# Shaping an antibody Fv against a Mytilus BACK domain-containing protein

The target is a BACK domain-containing protein from Mytilus: MDIFQCAEKYGVAQLADQCKREIQDCLQRPFNYIEIFRYSKQIHLEYVYNTTLSIIATEFETVVKNKNFMSLTAEELTIFLQKADSILIDELTLFKTLDKWATAQCKLNDKSPSGEEKRQELGPLLFQVRIPLIPLQTFSDEVVGTGLLTNHEQLTLFKYYSGVKKSATSVCGFSLKPRRQKIEEGRWKSPKKRSYIANW

The starting Fv (chains numbered sequentially, with H: for heavy, L: for light and no prefix for target residues): VH: EVQLVESGGGLVQPGGSLRLSCAASGFTFRNNDMNWVRQAPGKGLEWVGQIKNRANRYTTHYAESVKGRFTISRDDSKNSLYLQMNSLKTEDTAVYYCARRAIFIPALDYWGQGTTVTVSS VL: DIVMTQTPLSLSVTPGQPASISCKSSQSLVDKDGHNFLNWVLQKPGQSPQRLIYEVSYRFSGVPDRFSGSGSGTDFTLKISRVEAEDVGVYYCMQVVDGPTFGQGTKLEIK

Predicted starting complex, target first:
């Protein structure tokens, strides 16, 4: 039984404790993280919602290929990308994905997908791409032609690529920080702070 | 179908070391926290430790009785969970079970068949 | 550590009759949202442990409805409305608030 069949069986209004057993069995497959995210938000399953967001970050290359990706709202996509350093995806792939997403939003709004119109659809989302981490040749070949960057941003990035690569934290608002993953020794919460089921 | 198969148990002297393995199949291993649970002969169940999934950065937690002596690790590319046991004591004699934590439910939902560790002079 | 105490430690039941197992924790198992992190696990003779009930009262898929759990805070009960031959084994309560701990186990036998 998949997540759609579970939701239909119980209806949105009846997704209380009875539904947890059926949802658990339906959701053992990492099938469609966007659908799980949306249903968990709709039915107020906070633990499922937060767990799914953590998985979305580390499985992001799979998520961007999901059929429902282009239907994400800017708000939903912002929520996914707020996991910042935890997102496991190649920066060029992320950039291209956001370009495609912006193109789709322009078409939904009956707008020509010009660089300016796509940039308007992305807003702050554009700055989630860490453009300085993209190699110079690839930046020139695949980023500049999209029209998503201003002339000032392009010039400043080209100066960065050809100049000193110091400990600056950003270039025109685009982060220089590598994405990362680390292993940590975990620590159990005190029984007095028993709000963190995920710690076990 | 979910399967967990432990191996690497055997006879070892006190102070010795042993490494257990658990081969997982039938699920997306990298998305589950994994646990070791042991059972001394004729006794009840005792949780040994946990390693979190990839999304939670593989953090580890241990029962006080094994902390500092046992190390849990995993290799998601091989669908494998490991337990490195050092400075073994006779009290560590037990059947060791590999157990999966469900993704959305704080419970151990699948258990392996166990592997026997005997610590004796 | 949170100590889990089960009573009785052994139980002999005529087939078709009810059974009841008590589990008491040394500390409350309830979180700030009202959830009680108490599970039940069954180990049949010669077998590995298997899932039974999570979060006090929710049966895993495939667990017969003759099994029911109740309780809150520190006092929990597992009931079997009509014991069958396949129900023999050792039942453990398990807290999952902090470093999980198990009760001593209750051995269920058929008379």

Nothing here is measured: every structure and every change in binding is a computed prediction.

## The light chain at Asp17, with heavy-chain companions

Problem: Consider L:p.Tyr58Lys, which replaces a CDR-L2 tyrosine that rests against Asp17 and hydrogen-bonds to it. Does it raise, lower, or preserve binding?

Solution: It lowers predicted binding, and the start remains the working design. No reliable pose emerges, so contacts cannot explain why an apparently complementary charge falls short here.

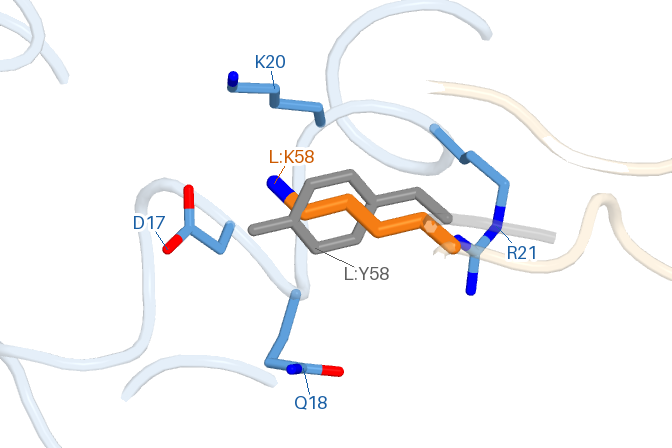
L:p.Tyr58Lys, with the old side chain gray, the new one orange, and target residues Asp17, Gln18, Lys20 and Arg21 blue. Dashes in these pictures mark polar contacts in a single prediction; the discussion ignores those that don't recur across predictions.

Problem: H:Leu108 lies against Trp200, H:Asp109 grazes Gln24, and L:Tyr58 meets Asp17. Is H:p.Leu108Phe/H:p.Asp109Arg/L:p.Tyr58Asp likely to strengthen binding?

Solution: No, it is predicted to weaken it greatly, and the pose is uncertain. Repulsion between L:Asp58 and Asp17 is plausible, but any of the mutations could be responsible.

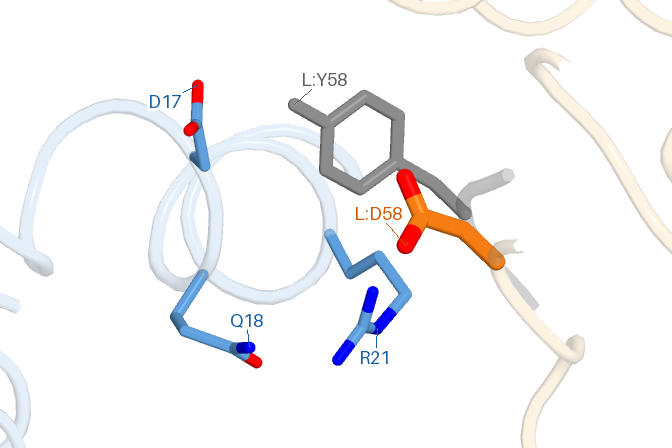
L:p.Tyr58Asp beside target Asp17, Gln18 and Arg21.

Problem: H:Arg30 forms a salt bridge with Glu59, while L:Tyr58 hydrogen-bonds to Asp17. Is H:p.Arg30Lys/L:p.Tyr58Lys an improvement or a regression over the working design?

Solution: A predicted regression, again without a dependable pose. The light-chain mutation does similarly on its own, so this mutant says little about H:Lys30.

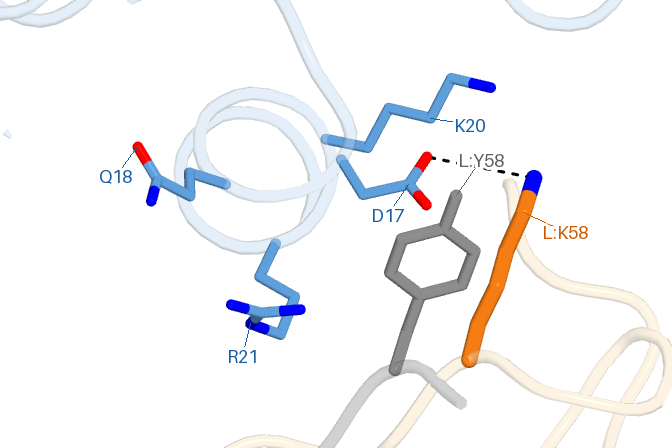
L:p.Tyr58Lys near target Asp17, Lys20 and Arg21.

## CDR-H3 between the helices and the tail

Problem: H:Pro106 sits against Trp200, the last residue of the target sequence. Is H:p.Pro106Arg harmful or helpful to the complex?

Solution: Helpful, by prediction, and this mutant becomes the working design. The arginine still touches Trp200, but the pose shifts: H:Gln50 gains a hydrogen bond to Trp200, H:Arg57 presses against Arg180, and L:Met94 loses Trp200. Removing proline's backbone constraint may let the loop settle differently.

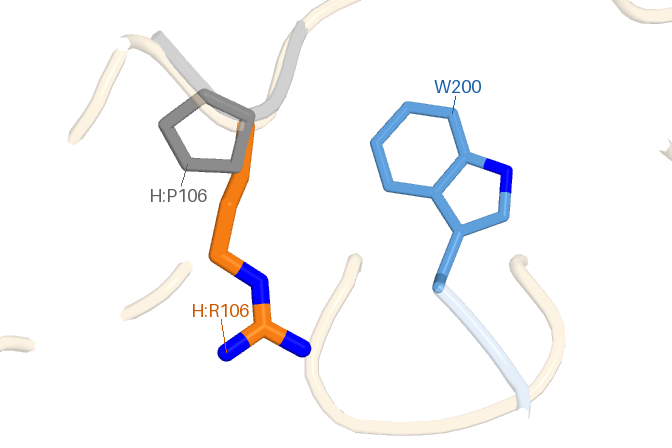
H:p.Pro106Arg at target Trp200, with the old binder overlaid on the new pose.

Problem: In this pose, H:Ile105 leans on Lys20 and L:Tyr58 on Asp17. Is binding preserved, improved, or reduced following H:p.Ile105Trp/L:p.Tyr58Lys?

Solution: Predicted binding is improved, and both mutations carry forward. H:Trp105 hydrogen-bonds to Asp17 and spreads over Lys20, Arg21 and Gln24, while L:Lys58 forms a salt bridge with Asp17. An indole plausibly suits this helix by offering both a donor and a broad face for long side chains. Since the lysine hurt earlier, the gain may come from the tryptophan, the altered pose or the combination.

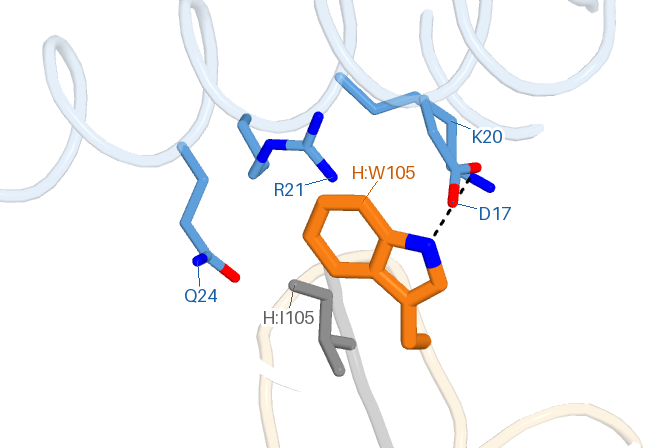
H:p.Ile105Trp against target Asp17, Lys20, Arg21 and Gln24.

## CDR-H2 and the surrounding loops

Problem: H:Asn31 touches Ile55 and hydrogen-bonds to the Leu27 backbone, H:Arg57 abuts the like-charged Arg180, and H:Leu108 contacts Trp200. Consider H:p.Asn31Phe/H:p.Arg57Asp/H:p.Leu108Trp. Does it raise, lower, or preserve binding?

Solution: It raises predicted binding, and all three join the working design. H:Phe31 covers Leu27, Ile55 and Glu59. H:Asp57 forms a salt bridge with Arg180 and uses its backbone to hydrogen-bond to Trp188, while H:Trp108 hydrogen-bonds to the Trp200 backbone. Covering a nonpolar patch and turning repulsion into attraction may both help, though their shares cannot be separated.

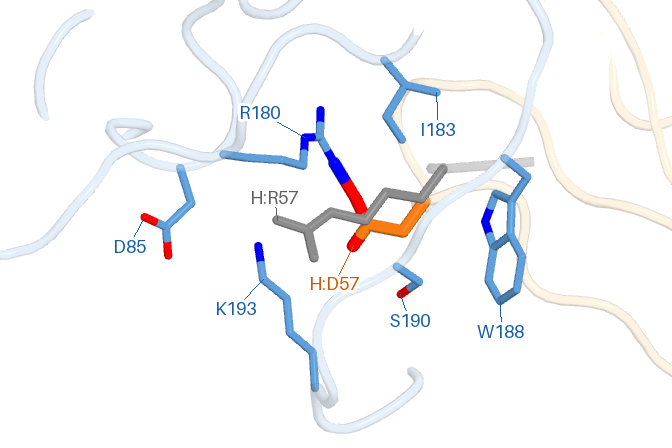
H:p.Arg57Asp among target residues including Arg180, Ile183 and Trp188.

Problem: H:Lys52 hydrogen-bonds to the Asn199 backbone, H:Asp57 pairs with Arg180, and H:Trp105 spans Asp17, Lys20 and Arg21. Is H:p.Lys52Arg/H:p.Asp57Arg/H:p.Trp105Tyr likely to strengthen binding?

Solution: No, computed binding falls sharply. H:Arg52 bonds to the Ile197 backbone instead, H:Arg57 returns a positive charge to Arg180's side, and H:Tyr105 keeps only Arg21. Repulsion and reduced helix coverage are likely contributors.

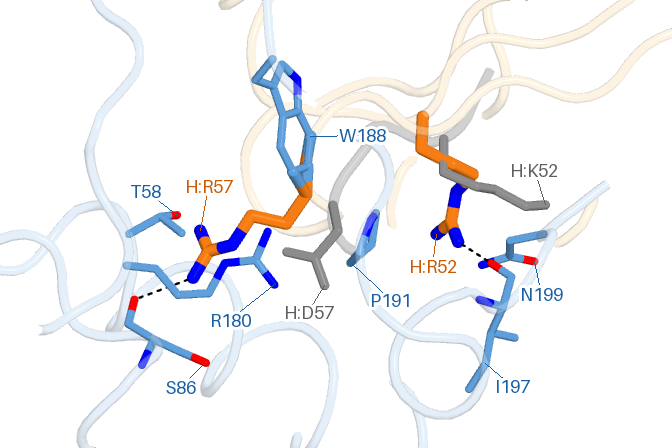
H:p.Lys52Arg/H:p.Asp57Arg with target residues including Arg180, Trp188, Ile197 and Asn199.

Problem: H:Trp105 hydrogen-bonds to Asp17, H:Arg106 now does so to Asn199, and L:Pro100 rests on Trp200. Is H:p.Trp105Glu/H:p.Arg106Ile/L:p.Pro100Val an improvement or a regression?

Solution: A large predicted regression. H:Glu105 only brushes Lys20, and the other two new residues make no lasting target contact. The mutant probably suffers from letting go of helix and tail together.

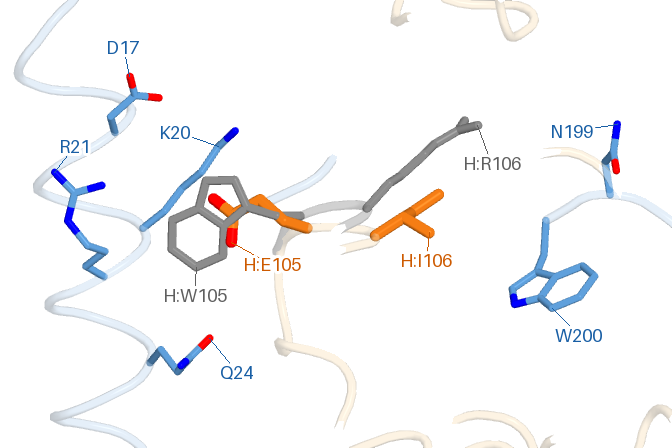
H:p.Trp105Glu/H:p.Arg106Ile with target residues including Asp17, Lys20, Asn199 and Trp200.

Problem: H:Asp57 holds its salt bridge with Arg180, while H:Thr59 hardly reaches Trp188. Is H:p.Asp57Phe/H:p.Thr59Phe harmful or helpful?

Solution: Neither; the prediction is roughly neutral, and the working design stays. H:Phe57 meets Ile183, and H:Phe59 lies against Trp188 and Tyr196. The new packing may offset the lost salt bridge.

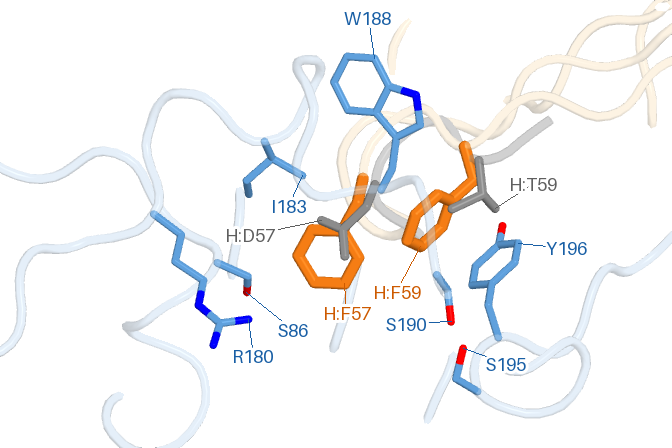
H:p.Asp57Phe/H:p.Thr59Phe near target Arg180, Ile183, Trp188 and Tyr196.

Problem: H:Asn53 makes only glancing contact with Ile55. Is binding preserved, improved, or reduced following H:p.Asn53Ile?

Solution: Modelled binding is greatly reduced. The isoleucine finds no stable partner, H:Ala55 loses Ile55, and H:Phe104 loses Lys20, although other contacts form. Direct contacts explain little here; the asparagine may support the shape of CDR-H2.

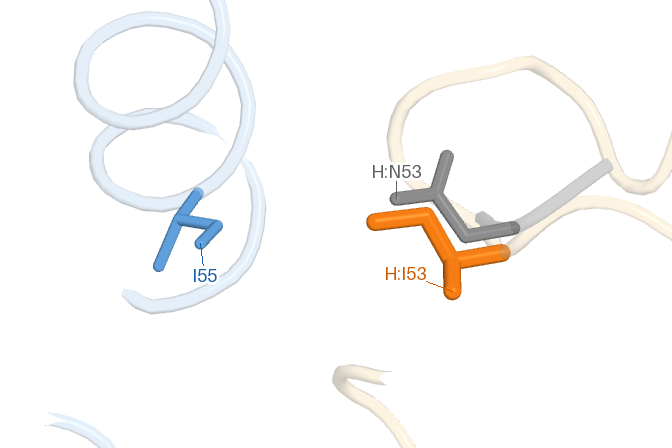
H:p.Asn53Ile beside target Ile55.

## The Gln24 surface and the Trp200 tail

Problem: H:Tyr58 lies on Trp188, while H:Ile103 touches Gln24 and hydrogen-bonds to it through its own backbone. Consider H:p.Tyr58Ile/H:p.Ile103Ser. Does it raise, lower, or preserve binding?

Solution: It lowers expected binding steeply, leaving no trustworthy pose. Both side chains shrink, so lost packing is a reasonable guess, but neither mutation is tested alone.

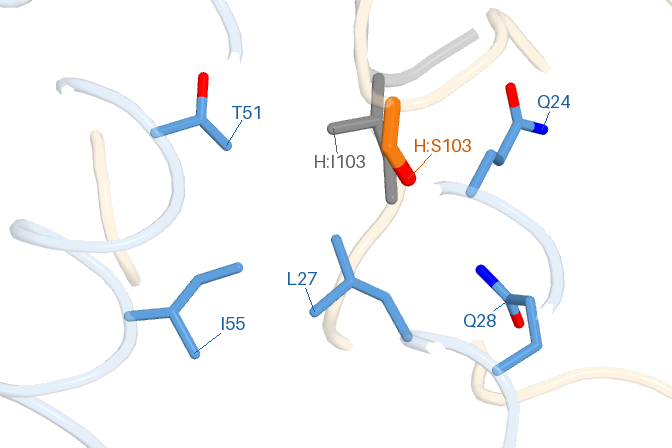
H:p.Ile103Ser near target Gln24, Leu27, Gln28, Thr51 and Ile55.

Problem: In CDR-L3, L:Gly99 skims Trp200 and L:Pro100 sits against it. Is L:p.Gly99Phe/L:p.Pro100Phe likely to strengthen binding?

Solution: No, it is predicted to be about neutral and is not kept. L:Phe99 contacts Asn199, with a hydrogen bond between their backbones, and L:Phe100 retains Trp200. However, H:Trp47 and H:His61 lose Trp200, so the added bulk may simply trade contacts.

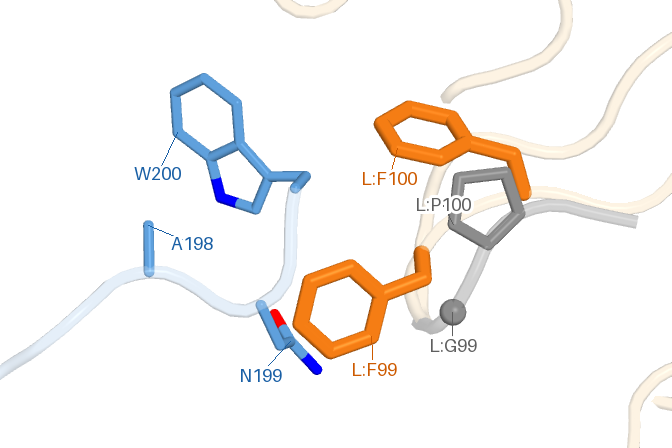
L:p.Gly99Phe/L:p.Pro100Phe beside target Ala198, Asn199 and Trp200.

Problem: H:Phe31 covers Leu27, Ile55 and Glu59, while H:Phe104 nestles among Lys20, Ile23, Gln24, Leu27, Tyr47, Val48 and Thr51. Is H:p.Phe31Ile/H:p.Phe104Leu an improvement or a regression?

Solution: A large regression in predicted binding. H:Ile31 keeps only Ile55. H:Leu104 has the same neighbours, but its backbone hydrogen bond moves from Lys20 to Gln24, and H:Trp105 loses its bond to Asp17. An aromatic ring may fill one or both sites better.

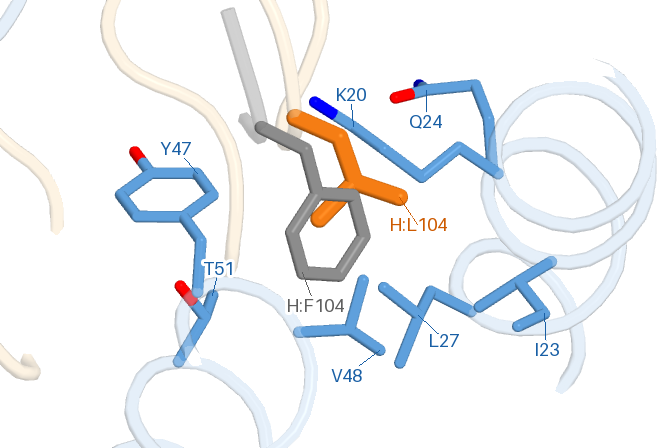
H:p.Phe104Leu among target Lys20, Ile23, Gln24, Leu27, Tyr47, Val48 and Thr51.

Problem: H:Arg101 lies along Asn199 and Trp200. Is H:p.Arg101Tyr harmful or helpful to the complex?

Solution: Very harmful, by prediction, so the working design stands. The pose is too uncertain to show why, though a rigid, neutral ring may be a poor substitute for a flexible cation here.

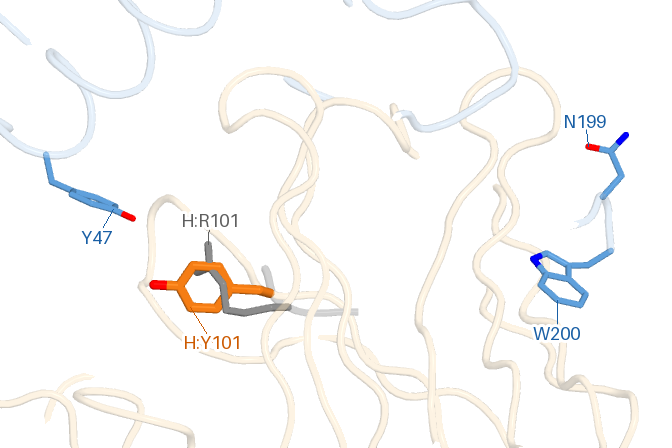
H:p.Arg101Tyr with target Tyr47, Asn199 and Trp200.

## The whole interface

The best design carries H:p.Asn31Phe/H:p.Arg57Asp/H:p.Ile105Trp/H:p.Pro106Arg/H:p.Leu108Trp/L:p.Tyr58Lys and is predicted to bind far better than the start, with a confidently modelled interface.

Its sequence: VH: EVQLVESGGGLVQPGGSLRLSCAASGFTFRFNDMNWVRQAPGKGLEWVGQIKNRANDYTTHYAESVKGRFTISRDDSKNSLYLQMNSLKTEDTAVYYCARRAIFWRAWDYWGQGTTVTVSS VL: DIVMTQTPLSLSVTPGQPASISCKSSQSLVDKDGHNFLNWVLQKPGQSPQRLIYEVSKRFSGVPDRFSGSGSGTDFTLKISRVEAEDVGVYYCMQVVDGPTFGQGTKLEIK

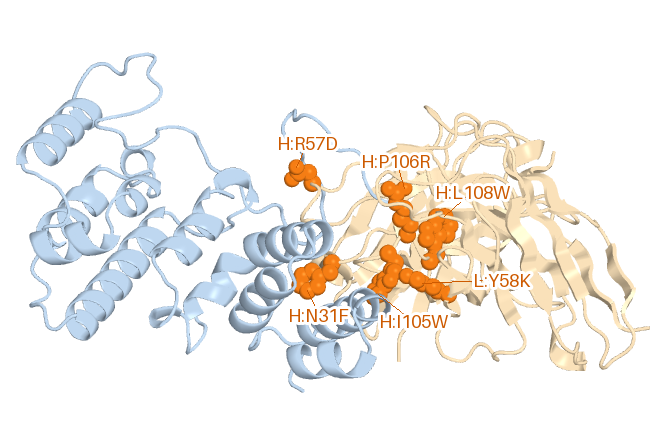
The final complex, with the target pale blue, the binder pale orange, and side chains that differ from the start as orange spheres.

On the target's helices, the predictions favor aromatic side chains: H:Phe104 among Ile23, Leu27 and Val48, H:Trp105 across Asp17, Lys20 and Arg21, and H:Phe31 over Leu27 and Ile55. Around them they favor opposite charges, with H:Asp57 at Arg180 and H:Arg30 and H:Arg54 at Glu59. L:Lys58 at Asp17 fares well only in designs that also carry H:Trp105 and H:Arg106. At Asn199 and Trp200, the preferred set is the long, cationic H:Arg101 and H:Arg106, each supported by a single mutation, together with H:Trp108. Most other preferences rest on grouped mutations or contacts alone.

The predictions argue against tyrosine at H:101 and isoleucine at H:53, however peripheral that asparagine looks. More tentatively, they disfavor a positive charge facing Arg180, acids at H:105 or L:58 near Asp17, and smaller side chains at H:31, H:58 and H:103 through H:105.